# Substitutions in a nanobody designed against an actinomycete HARE-type HTH protein

The starting design is a nanobody (VHH) modelled against a helical face and adjoining loops of an HTH HARE-type domain-containing protein from Actinomycetes, which it meets mainly through CDR2 and CDR3. All structures and binding outcomes described here are computed, not measured.

Target sequence: MAERRRPGAVRDSILRAYDAQKKGSELTVAEIRDAVSADLGEDVPSSSVRSYLNINTPDKFIRTARGTYRLVRR

Starting design: QVQLVESGGGLVQPGGSLRLSCAASGFTIDSYVMIWVRQAPGKGPEWIAYIVGRLGGIIDDSTKGRFTISRDNAKNTLYLQMTSLKPEDTALYYCARYNPGRGRIDYRGPGTQVTVSS

Here is the predicted structure of the unmutated complex.
């Protein structure tokens, strides 16, 4: 049976990954996906990570290069 | 052959410090997600820290900045620096290689015991 995530689990995990880094850090989708997967202890599709980042650009993230994002608000 | 061997555990008084080491062979640690896991008697495993690629270490909130994860790529060795140790930190500590594509640990070491007792 596929494991069911609580709402906002991926969002919260992405924000935790940025919180662990220096302010202004630029993270790639692959780095974020690997961090989120480890944080949640489960396979997390890159598409889920990419969707969250893109939906929240430019409001919460800035795309600084192809597949690379920086958190605007810390 | 993939192998992970932990060291640096032992008996320490509350408030003390320990540095755990995890020597890896058969693979290059900077190419993988590496984690520290602890398990106390009668409890499930607790993932306490991990490193992903070039990112800084990510530590579980339960250790509240008392633990720091790091690695030395030249020695192919992962570290866990522990300070301000408490009796509740008593556990078997092991390092593991995590596979994000499968959502699970591939390999783990036999662990090193940490006992914090007054």
């Amino acid at each position: 049976m596929a494991e069911r995530r609580r709402p906002g689990a991926v969002r919260d995990s992405i924000l935790r990954a940025y919180d662990a880094q220096k302010k202004g850090s630029e993270l790639t989708v692959a780095e974020i996906r690997d961090a989120v997967s480890a944080d949640l202890g489960e396979d997390v599709p890159s598409s889920s990570v990419r969707s969250y980042l893109n939906i929240n650009t430019p409001d919460k993230f800035i795309r600084t290069a192809r597949g690379t994002y920086r958190l605007v608000r810390r | 052959q993939v192998q992970l061997v932990e060291s640096g555990g032992g008996l320490v008084q509350p408030g003390g410090s320990l540095r755990l080491s995890c020597a890896a062979s058969g693979f290059t640690i900077d190419s993988y997600v590496m984690i520290w896991v602890r398990q106390a008697p009668g409890k499930g495993p607790e993932w306490i820290a991990y490193i992903v690629g070039r990112l800084g270490g990510i530590i579980d909130d339960s250790t509240k900045g008392r633990f720091t994860i790091s690695r030395d790529n030249a020695k192919n060795t992962l570290y866990l620096q522990m300070t301000s140790l408490k009796p509740e930190d008593t556990a078997l500590y092991y390092c593991a290689r995590y596979n994000p594509g499968r959502g699970r640990i591939d390999y783990r070491g036999p662990g090193t015991q940490v006992t914090v007792s007054s």

Residues are numbered sequentially along each chain, not by an antibody scheme. In CDR2, Tyr50 lies against target Ala35, Ala38 and Asp39, and Val52 against target Glu31, Asp34 and Ala35. Arg54 forms a salt bridge with target Glu31, while Leu55, Gly56 and Ile58 cover the area around target Ala20, Gln21 and Leu27. In CDR3, Tyr98 and Pro100 both meet target Ser37. Val33 of CDR1 touches target Asp34, and framework Trp47 rests on target Ala38 and Gly41.

Each trial modifies the baseline, the best design so far, and is compared with it.

## Trial 1: V52A and Y98V

V52A with Y98V is predicted to destabilize the complex greatly. Both side chains shrink, and valine cannot reproduce the hydrogen bonds from Tyr98 to target Ser37 and Glu42. The variant cannot be placed reliably, and neither substitution can be blamed alone.

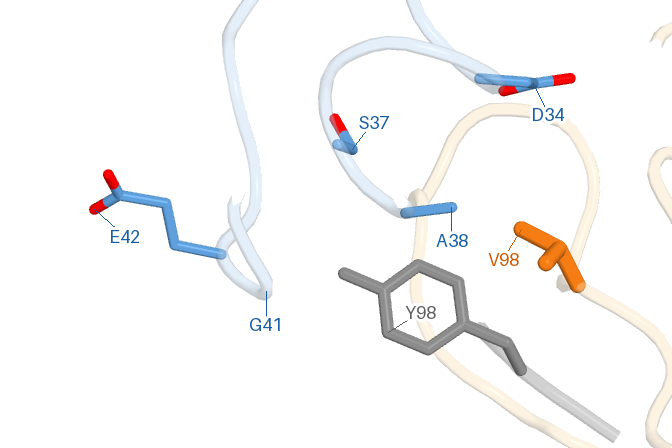
Y98V near target Ser37, Ala38 and Glu42, with the old side chain gray, the new one orange and target residues blue. Dashes in these pictures mark polar contacts in a single prediction; the text counts only contacts that most of the models share.

## Trial 2: G56N

G56N is expected to enhance affinity and becomes the baseline. Asn56 keeps the backbone hydrogen bond to target Gln21 and adds a bond to the backbone of target Ala20, while binder Ile58 gains contact with target Ala17. The new amide may help anchor this end of CDR2.

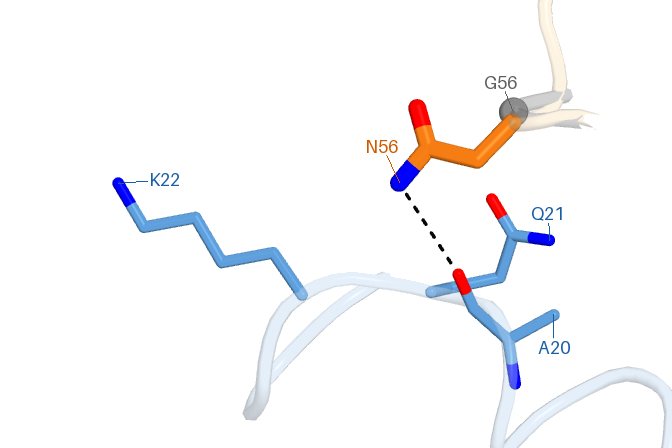
G56N beside target Ala20, Gln21 and Lys22.

## Trial 3: V52T and R54L

The predicted effect of V52T with R54L is strongly negative. Threonine brings a hydroxyl to where Val52 rests on target Asp34 and Ala35, and leucine cannot form the salt bridge to target Glu31. Either could matter, but no dependable binding geometry emerges.

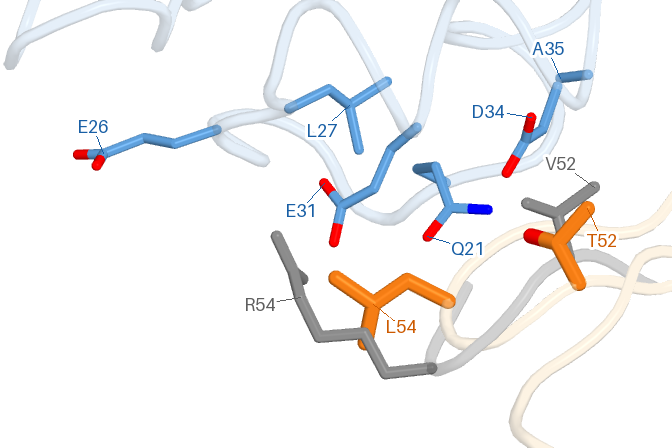
V52T and R54L with target Glu31, Asp34 and Ala35.

## Trial 4: R54K and L55N

R54K with L55N is expected to reduce affinity sharply, leaving the nanobody's placement uncertain. Lysine retains the charge facing target Glu31, whereas asparagine replaces a hydrophobic contact with target Leu27 by a polar group. Chemistry points to L55N, though the pair does not isolate it.

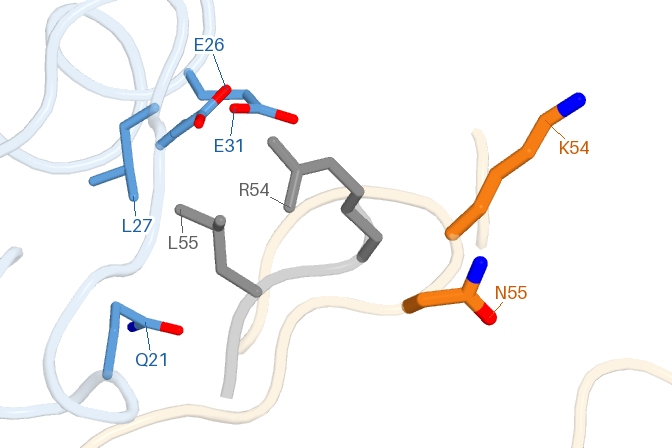
R54K and L55N, overlaid on the earlier pose, near target Gln21, Leu27 and Glu31.

## Trial 5: N56H and Y98M

Together, N56H and Y98M are predicted to destabilize the complex severely. They remove the amide at target Ala20 and the phenol ring at target Ser37 and Ala38. Flexible methionine may be a poor replacement for a flat ring, but the new contacts cannot be assigned.

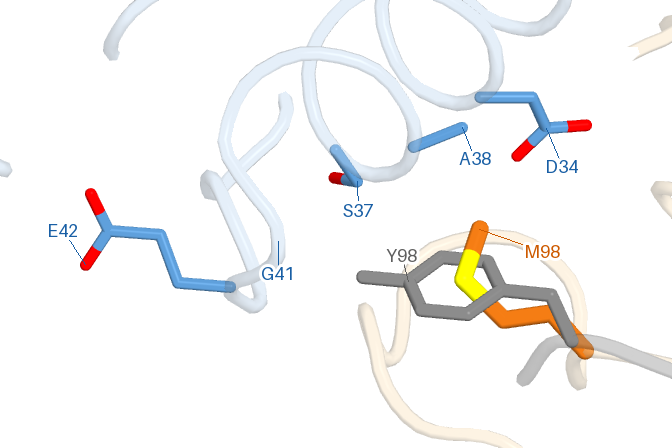
Y98M among target Ser37, Ala38, Gly41 and Glu42.

## Trial 6: Y50N

Y50N has a negative predicted effect. Tyr50 spans target Ala35, Ala38 and Asp39 and hydrogen-bonds to the Ala35 backbone. Asn50 reaches only Ala38, which binder Trp47 no longer contacts. Binder Pro100 gains a backbone hydrogen bond to target Arg33, but this apparently cannot replace a broad ring covering the small alanines.

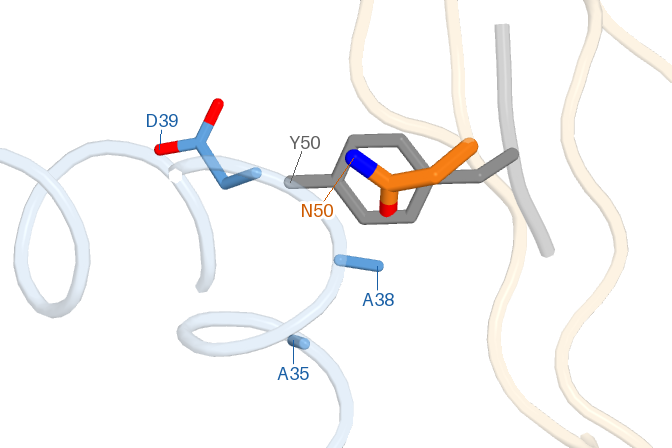
Y50N facing target Ala35, Ala38 and Asp39.

## Trial 7: L55I and P100S

L55I with P100S is expected to reduce affinity. Ile55 keeps leucine's partners and adds target Ala35, while Ser100 trades contact with target Arg33 for a hydrogen bond to target Asp34. Binder Trp47, Asn56 and Ile58 each lose an interaction. Removing proline may loosen CDR3, although that is not tested separately.

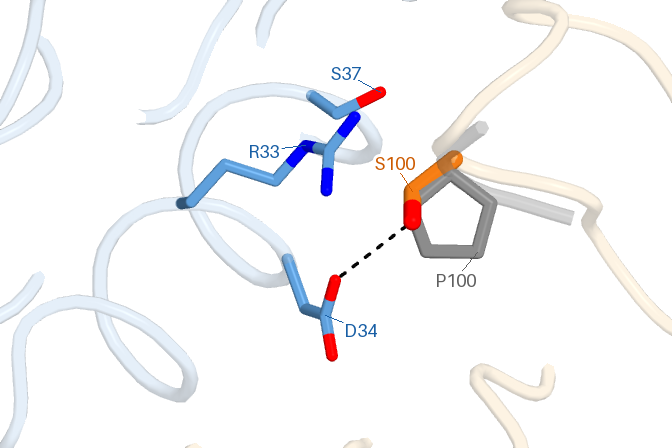
P100S beside target Arg33, Asp34 and Ser37.

## Trial 8: Y98N and G103L

For Y98N with G103L, the predicted effect is large and negative. Asparagine lacks the ring that covers target Ser37 and Ala38, and leucine adds bulk where Gly103 of CDR3 skims the target's Gly41–Asp43 loop. Without a credible model of the complex, lost packing and crowding both remain possible.

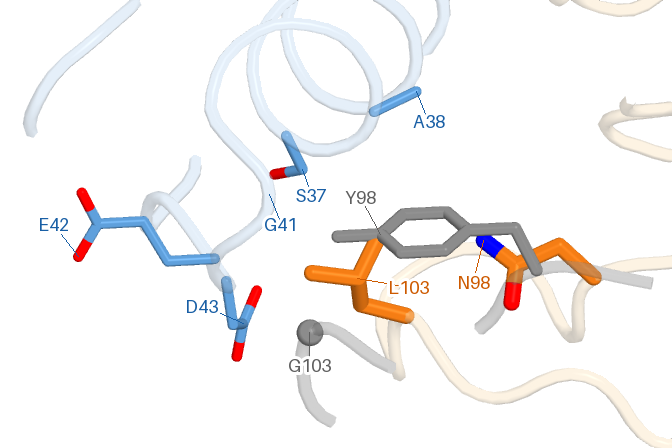
Y98N and G103L near target Ser37, Ala38, Glu42 and Asp43.

## Trial 9: V52L and G103Y

V52L with G103Y is predicted to destabilize the complex greatly. Both residues grow, one against target Asp34 and Ala35, the other near target Glu42 and Asp43. Space may be limited at either site, but the variant's orientation is too uncertain to tell.

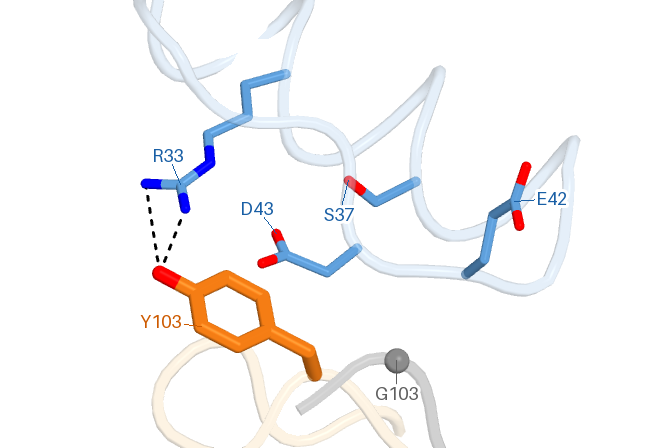
G103Y with target Arg33, Ser37, Glu42 and Asp43.

## Trial 10: L55I and Y98F

L55I with Y98F is predicted to stabilize the complex, and both enter the baseline. Ile55 exchanges target Gln21 for Ala35 while keeping Leu27 and Glu31. Phe98 gives up tyrosine's hydrogen bonds but still covers target Ser37 and Ala38 and adds Gly41. Binder Ile59 gains target Asp39, although Asn56 loses both hydrogen bonds and Trp47 loses target Ala38.

Better nonpolar fit plausibly outweighs the lost bonds. The credit cannot be divided, but the hydroxyl at position 98 appears dispensable here.

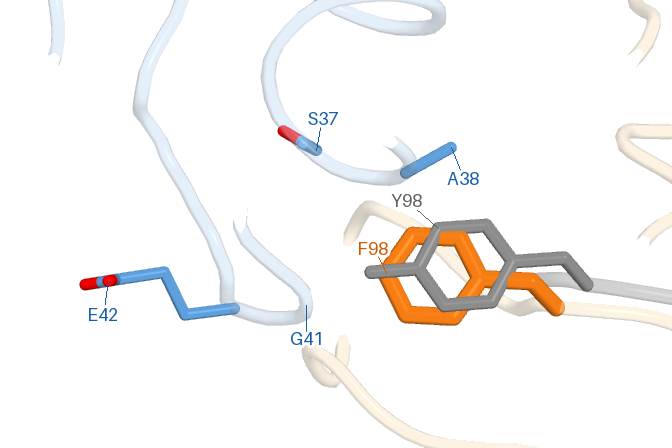
Y98F against target Ser37, Ala38, Gly41 and Glu42.

## Trial 11: R54L and I58V

The predicted effect of R54L with I58V is negative. Arg54 pairs with target Glu31 and hydrogen-bonds to target Gln21 and Glu26, whereas Leu54 merely grazes Gln21. Position 58 has only marginal contact with target Asp39 before and after, so losing arginine is the likelier cause.

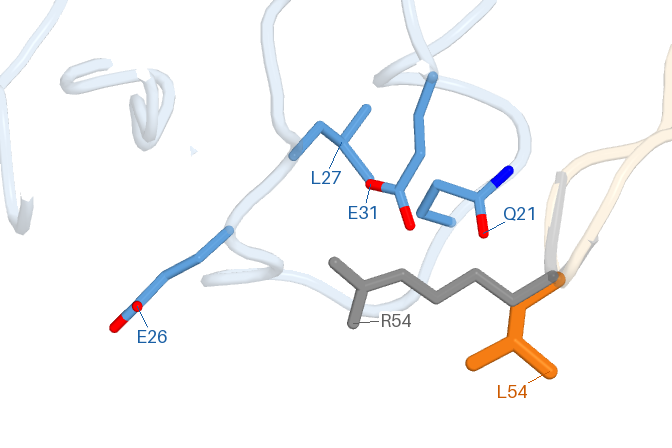
R54L near target Gln21, Glu26, Leu27 and Glu31.

## Trial 12: F98I and P100R

F98I with P100R is expected to reduce affinity greatly, and no reliable arrangement results. Isoleucine removes the ring over target Ser37, Ala38 and Gly41. Arginine replaces the compact proline at target Asp34 with a long cation that nearby target Arg33 might repel.

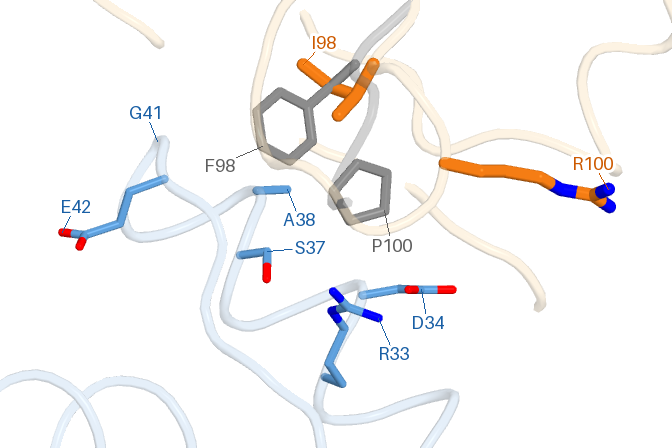
F98I and P100R, overlaid on the earlier pose, near target Arg33, Asp34, Ser37 and Ala38.

## Trial 13: I59R and P100T

I59R with P100T has a strongly negative predicted effect. In the baseline, Ile59 contacts target Asp39 and Pro100 contacts target Asp34. Arginine could in principle pair with Asp39, but no trustworthy structure supports this. Lost packing or a more flexible CDR3 may be responsible.

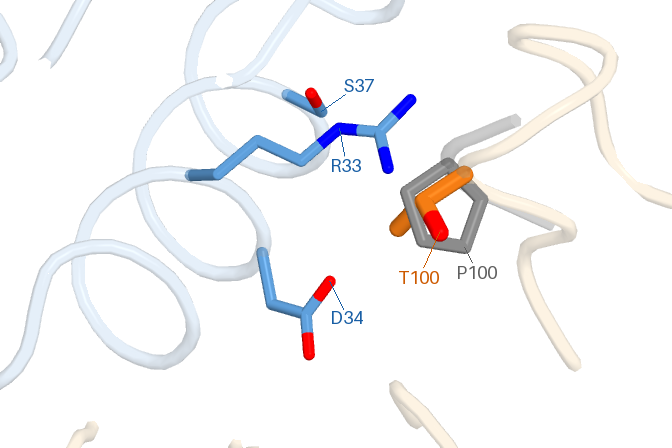
P100T beside target Arg33, Asp34 and Ser37.

## Trial 14: I55M and N56A

I55M with N56A is expected to enhance affinity, and the pair is carried forward. Met55 retains target Leu27, Glu31 and Ala35 and extends to Ala17 and Gln21, while binder Val52 loses target Ala35. Ala56, like the asparagine it replaces, only brushes target Ala20 and Gln21. The contacts suggest that the longer, flexible methionine fills this site better, though alanine may also contribute.

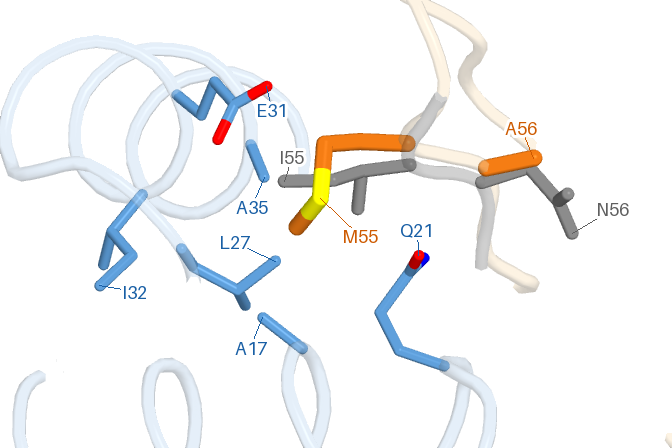
I55M and N56A with target Ala17, Gln21, Leu27, Glu31 and Ala35.

## Trial 15: A56G

A56G is predicted to destabilize the complex greatly. Gly56 gains a backbone hydrogen bond to target Gln21, and binder Trp47, Tyr50 and Val52 regain interactions. Meanwhile, Arg54 loses its bond to target Glu26, and Ile59 leaves target Asp39. These mixed changes do not explain so large an effect; glycine may make CDR2 too flexible.

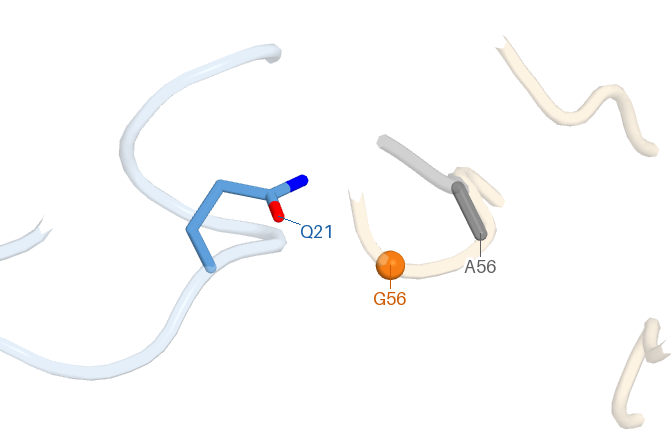
A56G near target Gln21, with the earlier binder overlaid on the new pose.

## Trial 16: R54K and A56S

The predicted effect of R54K with A56S is about neutral, so the baseline stays. Lys54 preserves the salt bridge to target Glu31 and the bond to the backbone of target Glu26, suggesting that either cation serves. Ser56 adds a backbone hydrogen bond to target Gln21, while binder Tyr50 loses target Asp39.

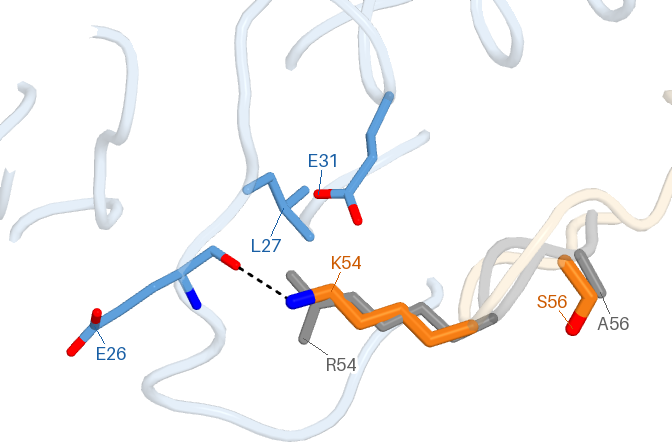
R54K and A56S with target Glu26, Leu27 and Glu31.

## Trial 17: R54Y and F98N

R54Y with F98N is expected to reduce affinity sharply. The pair removes both the charge facing target Glu31 and the ring over target Ser37, Ala38 and Gly41. The binding mode is unresolved, and either loss could contribute.

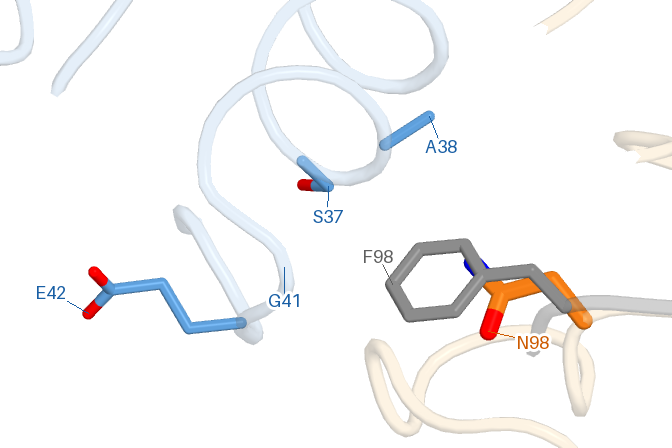
F98N, overlaid on the earlier pose, near target Ser37, Ala38 and Gly41.

## Trial 18: R54G and P100F

R54G with P100F is predicted to destabilize the complex severely. Glycine abolishes the salt bridge to target Glu31, and phenylalanine adds bulk where Pro100 meets target Arg33. Both loops may also become more mobile, but the variant cannot be positioned with confidence.

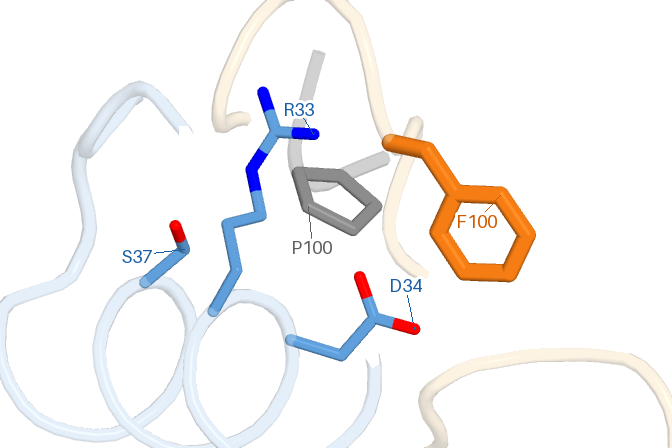
P100F, overlaid on the earlier pose, near target Arg33, Asp34 and Ser37.

## The final design

The best design is that of trial 14, which differs from the start by L55M, G56A and Y98F. Its interface is modelled with confidence, and its predicted binding is far better than that of the starting design.

Final sequence: QVQLVESGGGLVQPGGSLRLSCAASGFTIDSYVMIWVRQAPGKGPEWIAYIVGRMAGIIDDSTKGRFTISRDNAKNTLYLQMTSLKPEDTALYYCARFNPGRGRIDYRGPGTQVTVSS

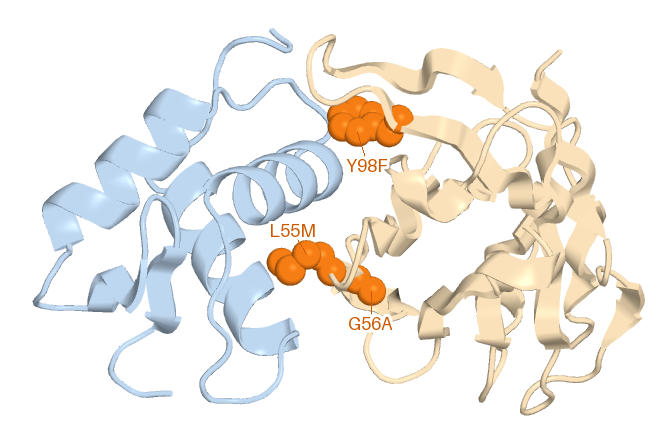
The final complex, with the target pale blue, the binder pale orange and the side chains that differ from the start as orange spheres.

## What this target wants from a binder

The predictions favor broad, largely nonpolar coverage of the target's alanine-rich helical face. Binder Tyr50 supplies a ring over target Ala35, Ala38 and Asp39, and Phe98 supplies another over target Ser37, Ala38 and Gly41. A long hydrophobic side chain such as Met55 reaches between target Ala17, Leu27 and Ala35, while arginine or lysine at binder position 54 complements target Glu31. At binder position 56, a small side chain such as alanine is favored despite making little contact.

Single substitutions argue against asparagine at position 50 and glycine at 56. Paired substitutions argue, less directly, against a nonaromatic residue at 98, an uncharged one at 54, asparagine at 55, bulk at 103, and replacing Val52 or Pro100. Extra hydrogen bonds alone do not reliably improve predicted binding, which appears to depend more on close fit and well-defined loops.